Substitutions in a minibinder against MOB-like protein phocein

The target is MOB-like protein phocein from jawed vertebrates, and the sequence used here may be a single domain of it. The binder is a helical minibinder of 88 residues. All structures and outcomes described here are computed predictions, not experimental measurements.

Target sequence: MWRMDKTFHLCICIFRQFCLELNGLAVKLQSECHPDTCTQMTATEQWIFLCAAHKTPKECPAIDYTRHTLDGAACLLNSNKYFPSRVSIKESSVAKLGSVCRRIYRIFSHAYFHHRQIFDEYENETFLCHRFTKFVMKYNLMSKDNLIVPILEEEVQNSVSGESEA

Starting binder sequence: QSLADRLRELKGMAEAGQRNGFSPAQRHRLLETLLMLGAKAKQEVVARGDKKKEAKVVEVWDQVDQANDSRNPSNAVSIIEQLLALLQ

Modelled complex:
Amino acid sequence: MWRMDKTFHLCICIFRQFCLELNGLAVKLQSECHPDTCTQMTATEQWIFLCAAHKTPKECPAIDYTRHTLDGAACLLNSNKYFPSRVSIKESSVAKLGSVCRRIYRIFSHAYFHHRQIFDEYENETFLCHRFTKFVMKYNLMSKDNLIVPILEEEVQNSVSGESEA
Amino acid sequence: QSLADRLRELKGMAEAGQRNGFSPAQRHRLLETLLMLGAKAKQEVVARGDKKKEAKVVEVWDQVDQANDSRNPSNAVSIIEQLLALLQ
Repeated sequence: MWRMDKTFHLCICIFRQFCLELNGLAVKLQSECHPDTCTQMTATEQWIFLCAAHKTPKECPAIDYTRHTLDGAACLLNSNKYFPSRVSIKESSVAKLGSVCRRIYRIFSHAYFHHRQIFDEYENETFLCHRFTKFVMKYNLMSKDNLIVPILEEEVQNSVSGESEA
Repeated sequence: QSLADRLRELKGMAEAGQRNGFSPAQRHRLLETLLMLGAKAKQEVVARGDKKKEAKVVEVWDQVDQANDSRNPSNAVSIIEQLLALLQ
């Protein structure tokens, strides 16, 4: 119990770092993800997402969605409404963080399915998607069923792997 | 055809799918149509200026958005009914 507020504060600090690193991926995506060719934010070709950065939901090109979502996340994290002074935790703040994490994750999905070389190069260097996936699972911010980008998990083979040094 | 009429047609599709099951294609069409009609419903409710309904439509939109993320149509009938009520 004593760690509940401290755990959420740490969660927010970690999430801020992910948003900073995601700006790096967004910069890489700009070289290929253009508004005239990536006119929608999609995971697979038929799985469309609408941008939440507007008064009403709007269909934005994927690169614009990415920029809007990352800027919106930063603004939200500095808001006193949901994250006041970083000294108290509400259930509505946790739910809001989960919603933002789902919107952030769409950036990984889009890069993986539509900009695979950029995704793979950035992931092989940073393991950003891998680390974000573990983070949202650890803090119960996203359902495992929503985590559609394959990650390179080490398989735990302790009882079996003790036999080999392959 | 009015937005409400389109939502009523979509509700019928959702009800039929609940009774008979959804093929992958039917689930996709239902969820994509719900996403687009839900966005239009939010736009219309916001444009009307009723602050109480504006707050409610934001909540219902989150349900639409979550259904799309999960590819889960199980709450579609309830979501559509809430949208129809807001458009009255």

The site has two parts. A target loop presents the hydrophobic Trp47, Ile48, Phe49 and Leu50, followed by Lys55, Thr56 and Pro57. Beside it, a target helix carries the positively charged Arg102, Arg103 and Arg106. In the starting model, binder helix 2 lies along the loop, while helix 3 points Asp62, Asp65 and Asp69 at the arginines. Every substitution is in the binder, and each trial is made from and compared with the running best, initially the starting design.

Q: Would Met36→Trp + Asp65→Glu + Gln66→Lys be a step backward for this binder?

A: Yes, predicted binding worsens sharply. Originally, Met36 rests against target Ile48, Asp65 forms salt bridges with target Arg102 and Arg106, and Gln66 lies against Arg102. The variant cannot be placed reliably on the target, so its contacts are unknown. A bulky ring, a longer acid or a lysine beside an arginine could each be responsible.

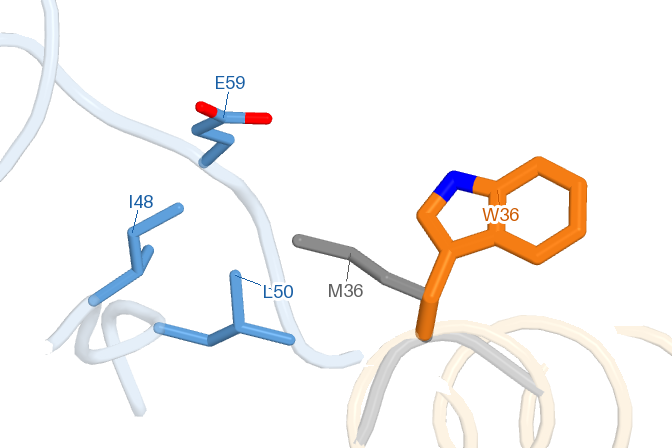
Met36→Trp near target Ile48, Leu50 and Glu59, overlaid on the earlier pose, with the old side chain gray, the new one orange and target residues blue. Dashes in these pictures mark polar contacts in a single prediction; the text goes by what most predictions agree on, which may be fewer bonds.

Q: Would the Asp69→Glu + Ser70→His + Arg71→Tyr variant bind more weakly than the running best, or more strongly?

A: Far more weakly, by prediction. Asp69 pairs with target Arg102 and Arg106, Ser70 grazes target Asn146, and Arg71 lies against target Trp47. No dependable pose emerges for the variant. The larger side chains at 69 and 70 may crowd the interface, but their effects cannot be separated from the loss of the arginine.

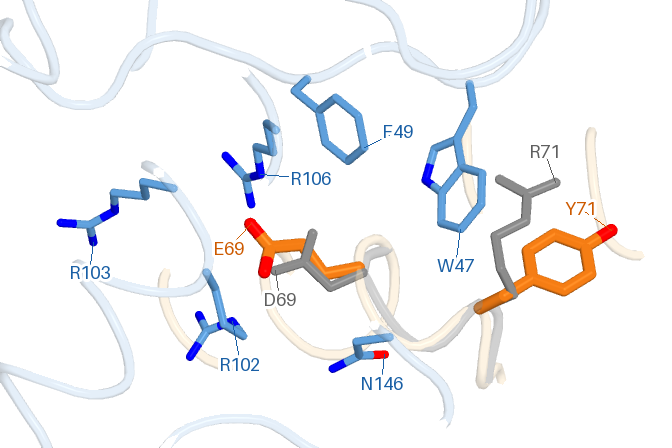
Asp69→Glu and Arg71→Tyr overlaid on the earlier pose, near target Trp47, Arg102, Arg106 and Asn146.

Q: Does Glu32→Gln weaken or strengthen this binder's grip on the target?

A: It strengthens the predicted grip, and the variant becomes the running best. Glu32 only brushes target Ile48, whereas Gln32 packs against Trp47 and Ile48 and hydrogen bonds to the Ile48 backbone. Binder Asn68 gives up its own bond to that backbone. A neutral amide probably suits this spot because it is easier to bury than a charge and can donate a hydrogen bond.

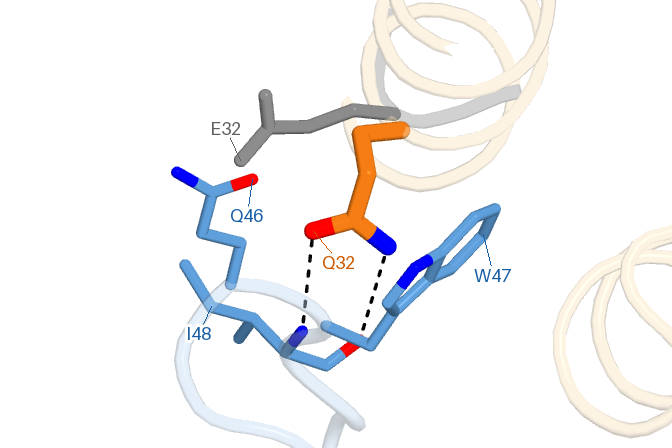
Glu32→Gln beside target Gln46, Trp47 and Ile48.

Q: In what direction, if any, would Asp62→Trp + Asp65→Ala + Asp69→Val move binding?

A: Steeply downward, in the model. In the running best, Asp62 bonds to target Ser99 and Arg102, Asp65 pairs with Arg106, and Asp69 reaches both arginines. With hydrophobic residues in their place, the binder finds no convincing position, plausibly because these positions no longer offset the target's positive charge.

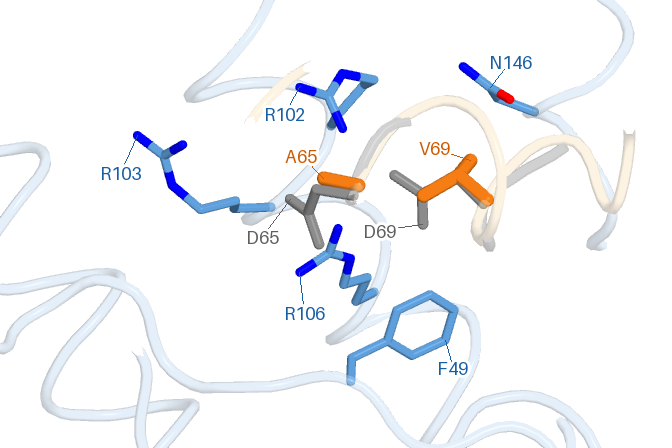
Asp69→Val and Asp65→Ala overlaid on the earlier pose, near target Arg102, Arg103 and Arg106.

Q: His28→Trp + Trp61→Ile: good idea or bad idea for binding?

A: Neither, really. Predicted binding holds about steady, and the running best stays. Like histidine, Trp28 packs against target Gln46 and Trp47 and bonds to the Gln46 backbone. Trp61 covers target Leu50 and Pro57, while the smaller Ile61 scarcely reaches Pro57. Binder Val46 also loses contact with target Lys55, and binder Asp65 loses its salt bridge to Arg106. The contacts do not explain why these losses cost so little.

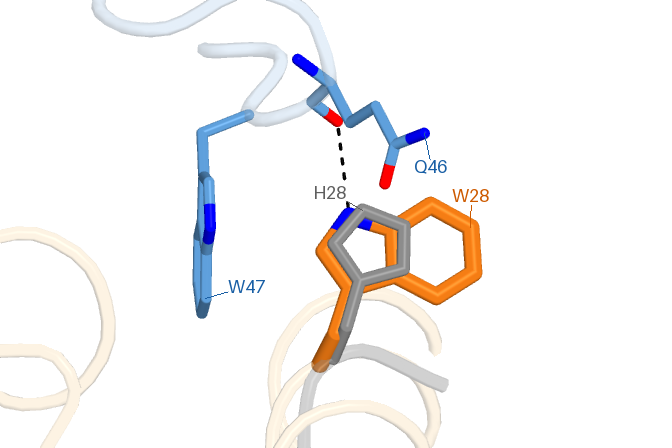
His28→Trp beside target Gln46 and Trp47.

Q: Would Asp62→Leu + Asp65→Ala set this binder back?

A: Yes, computed binding is much worse, with no trustworthy pose. Neither new side chain can reproduce the bonds of Asp62 to target Ser99 and Arg102, or of Asp65 to Arg106. Binder Asp69 is still present, so it apparently cannot hold the arginine patch alone.

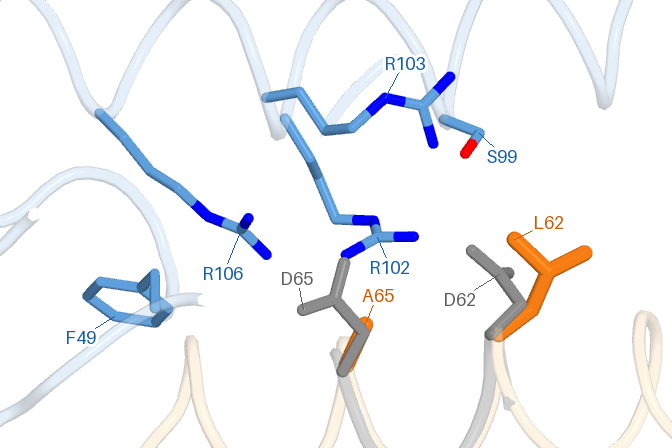
Asp62→Leu and Asp65→Ala overlaid on the earlier pose, near target Ser99, Arg102, Arg103 and Arg106.

Q: Would the Gln32→Ser variant be a weaker binder than the running best, or a stronger one?

A: Weaker, the prediction says, so Gln32 stays. Ser32 bonds to the backbone of target Gln46 instead of Ile48 and lacks glutamine's packing against Trp47 and Ile48. Binder His28 and Leu31 also lose their packing against Trp47, as does binder Met36 against Ile48, although binder Asn68 regains its Ile48 backbone bond. Serine seems too short to supply packing as well as a hydrogen bond.

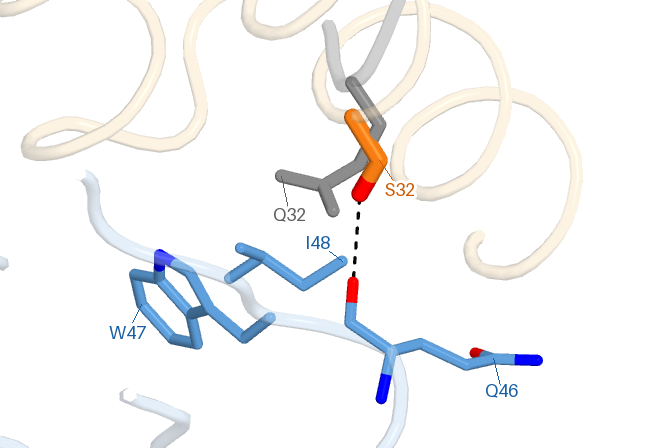
Gln32→Ser beside target Gln46, Trp47 and Ile48.

Q: Could you tell me whether Asp65→Glu + Gln66→Asp + Asn68→Ser weakens or strengthens the grip?

A: It greatly weakens the modelled grip. Beforehand, Asp65 pairs with target Arg106, Gln66 leans on Arg102 and Asn68 on Trp47. Afterward, the arrangement is too uncertain to read. The variant is more negative than the running best, which suggests that side-chain shape and reach matter here along with charge.

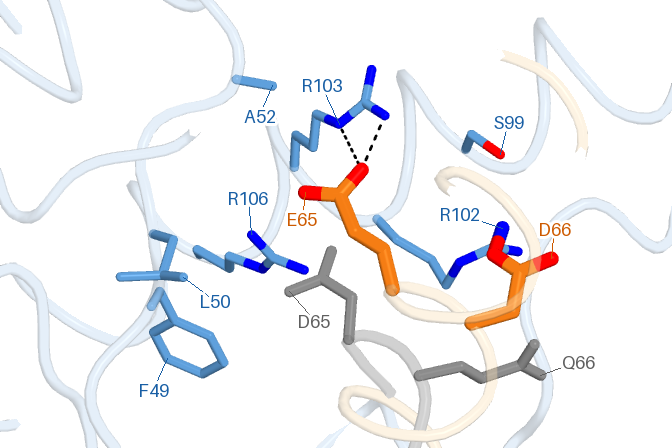
Asp65→Glu and Gln66→Asp near target Phe49, Ser99, Arg102, Arg103 and Arg106.

Q: Which way, if any, would Leu35→Arg + Met36→Phe move binding?

A: Far downward, by prediction, and no reliable complex forms. Leu35 sits against target Leu50, and Met36 against Ile48 and Leu50. Burying a charge on this hydrophobic patch is probably costly, and a rigid ring may fit less well than flexible methionine. Either could account for the drop.

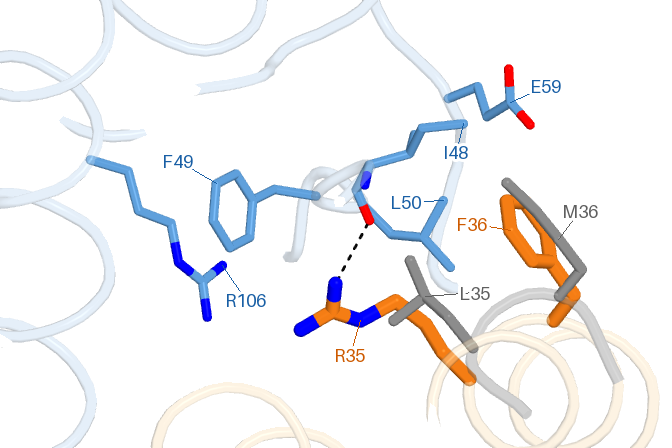
Leu35→Arg and Met36→Phe near target Ile48, Phe49, Leu50 and Glu59.

Q: Leu31→Phe + Val46→Tyr + Asp69→Lys: good idea or bad idea?

A: Bad idea in the model, where binding drops heavily and the pose is unresolved. Leu31 touches target Trp47 and Val46 touches target Lys55 and Thr56, where larger rings might not fit. Lys69 also puts a positive charge where aspartate pairs with target Arg102 and Arg106. Repulsion is a likely contributor, though this trial does not isolate it.

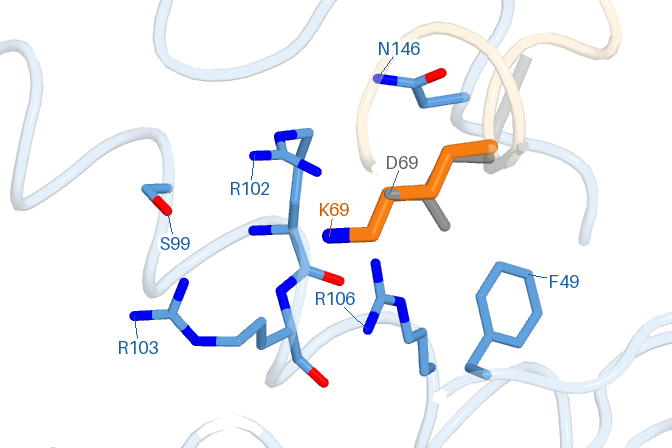
Asp69→Lys overlaid on the earlier pose, near target Arg102, Arg106 and Asn146.

Q: Would Arg71→Glu be a step backward?

A: Yes, predicted binding falls a long way. From a binder loop, Arg71 hydrogen bonds to target Thr44 and lies against Trp47, while the glutamate variant has no settled pose. Arginine's long, flat, positive side chain generally suits an aromatic ring, and a shorter acid probably cannot fill that role.

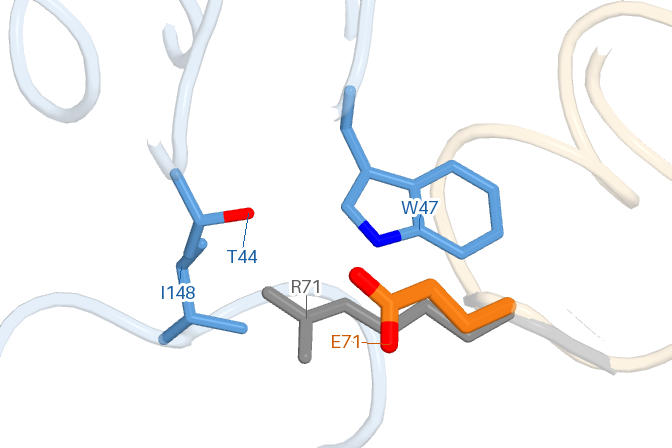
Arg71→Glu overlaid on the earlier pose, near target Thr44, Trp47 and Ile148.

Q: Would the Asp65→Leu variant bind more weakly or more strongly than the running best?

A: Much more weakly, the model predicts, and its placement is uncertain. Leucine is branched like aspartate but cannot form its salt bridge with target Arg106. Because this substitution comes alone, it points to Asp65 as an anchor, and it may help explain the earlier drops involving this position.

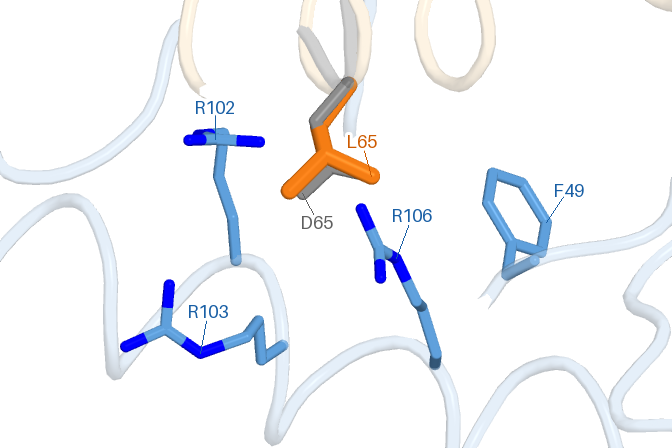
Asp65→Leu overlaid on the earlier pose, near target Phe49, Arg102, Arg103 and Arg106.

Q: Does Val57→Met + Asp69→Ala loosen or tighten the grip?

A: It tightens the predicted grip, and both substitutions carry forward. Position 57 has no lasting target contact before or after. Ala69 gives up the salt bridges to target Arg102 and Arg106 and simply packs against Arg102. Meanwhile, binder Gln66 gains hydrogen bonds to target Arg102 and Asn146, and binder Asn68 bonds to the target Ile48 backbone. A small residue at 69 may let its neighbors settle better, though an indirect effect of Met57 remains possible.

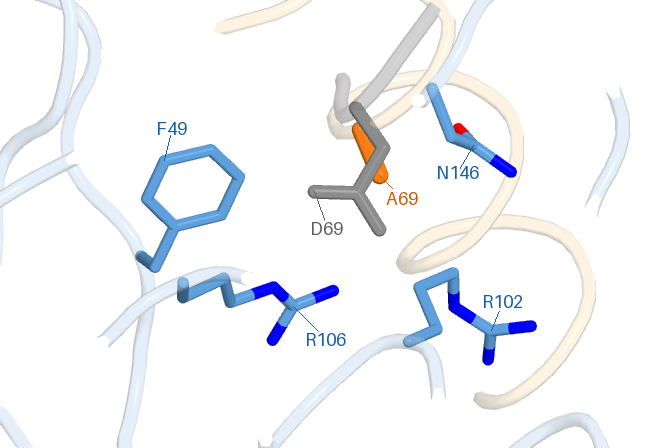
Asp69→Ala near target Phe49, Arg102, Arg106 and Asn146.

Q: In what direction, if any, would Ala39→Gly + Lys42→Gln + Leu83→Met move binding?

A: Upward, as computed, making this the running best. Gly39 keeps only a trace of alanine's contact with target Pro57. Gln42 retains lysine's packing against target Thr56 and Pro57 and adds a hydrogen bond to the Lys55 backbone. Position 83, in helix 4, has no steady target contact either way.

Elsewhere, binder Leu35 reaches target Phe49 and binder Asp62 gains a salt bridge with Arg103, while binder Asn68 loses its Ile48 bond and binder Lys51 comes near the like-charged target Lys55. Removing a positive charge at 42 may help, but no single substitution can take the credit.

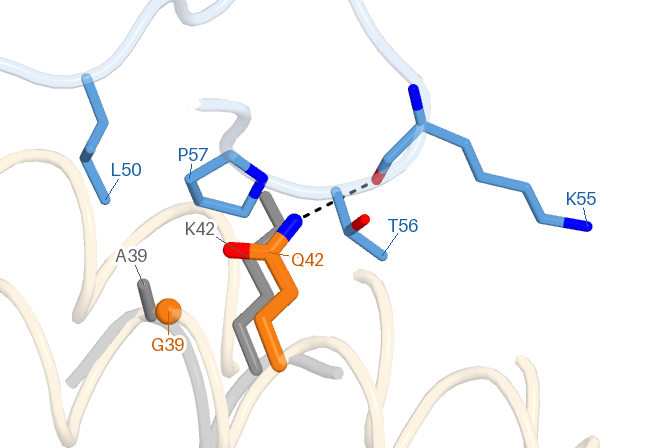
Lys42→Gln and Ala39→Gly near target Leu50, Lys55, Thr56 and Pro57.

Q: Ala69→Lys: good idea or bad idea for binding?

A: Bad idea, as predicted affinity plunges. Ala69 fits against target Arg102, whereas the lysine variant yields no credible pose. A long, positive side chain probably crowds this spot, repels the target arginines, or both.

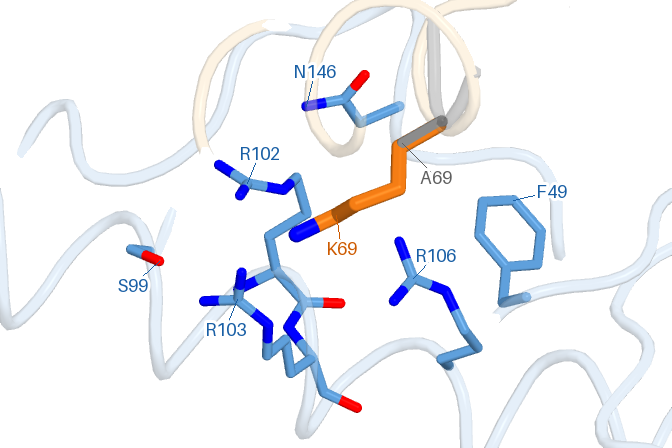
Ala69→Lys overlaid on the earlier pose, near target Arg102, Arg103, Arg106 and Asn146.

Q: Would Gly39→Arg + Ala69→Ser be a step backward for this binder?

A: No, the prediction is more like standing still, and the running best is kept. Where glycine hardly meets target Pro57, Arg39 packs against Leu50 and Pro57 and bonds to the Pro57 backbone. Ser69 keeps the contact with target Arg102 and adds a hydrogen bond to Asn146, and binder Asp65 gains a salt bridge with Arg103. However, binder Leu35 loses target Phe49 and binder Gln42 loses its bond to the Lys55 backbone, so gains and losses may cancel.

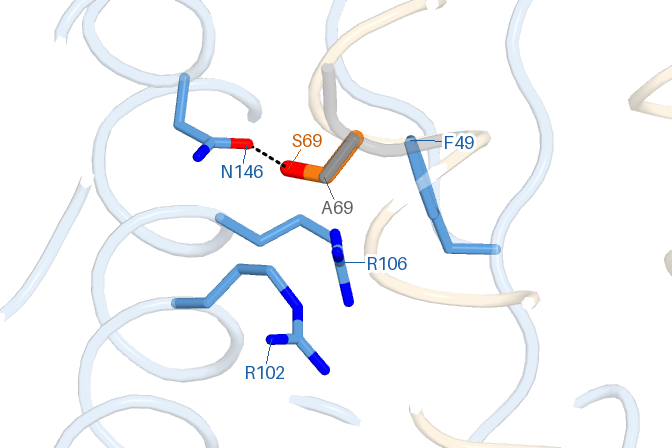
Ala69→Ser near target Phe49, Arg102, Arg106 and Asn146.

The best design overall carries Glu32→Gln + Ala39→Gly + Lys42→Gln + Val57→Met + Asp69→Ala + Leu83→Met. It is predicted to bind far better than the start, and its interface is modelled with confidence.

Final binder sequence: QSLADRLRELKGMAEAGQRNGFSPAQRHRLLQTLLMLGGKAQQEVVARGDKKKEAKMVEVWDQVDQANASRNPSNAVSIIEQMLALLQ

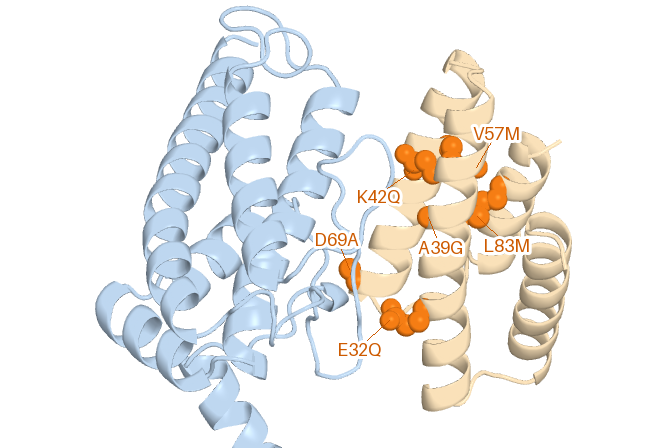
The whole final complex, with the target pale blue, the binder pale orange and the side chains that differ from the start as orange spheres.

Along the target loop, the predictions favor close packing combined with hydrogen bonds to the backbone. The clearest case is binder position 32, where glutamine outranks both charged glutamate and short serine. Binder Leu31, Leu35 and Met36 supply aliphatic contacts to target Trp47, Phe49 and Leu50, and binder Gln42 and Val46 meet the stretch from Lys55 to Pro57. Against target Trp47, arginine at binder position 71 is strongly preferred to glutamate. Binder positions 28, 39 and 61 appear more tolerant, though they are changed only in combinations.

At the target's arginine patch, the predictions favor aspartate at binder position 65, supported by Asp62 and Gln66, whose separate contributions are untested. Position 69 does well with a small, neutral residue such as alanine or serine and needs no salt bridge. The predictions argue against replacing Asp65, placing lysine at 69 or putting glutamate at 71 and, less certainly, against a positive charge at 35 or an aromatic ring at 36.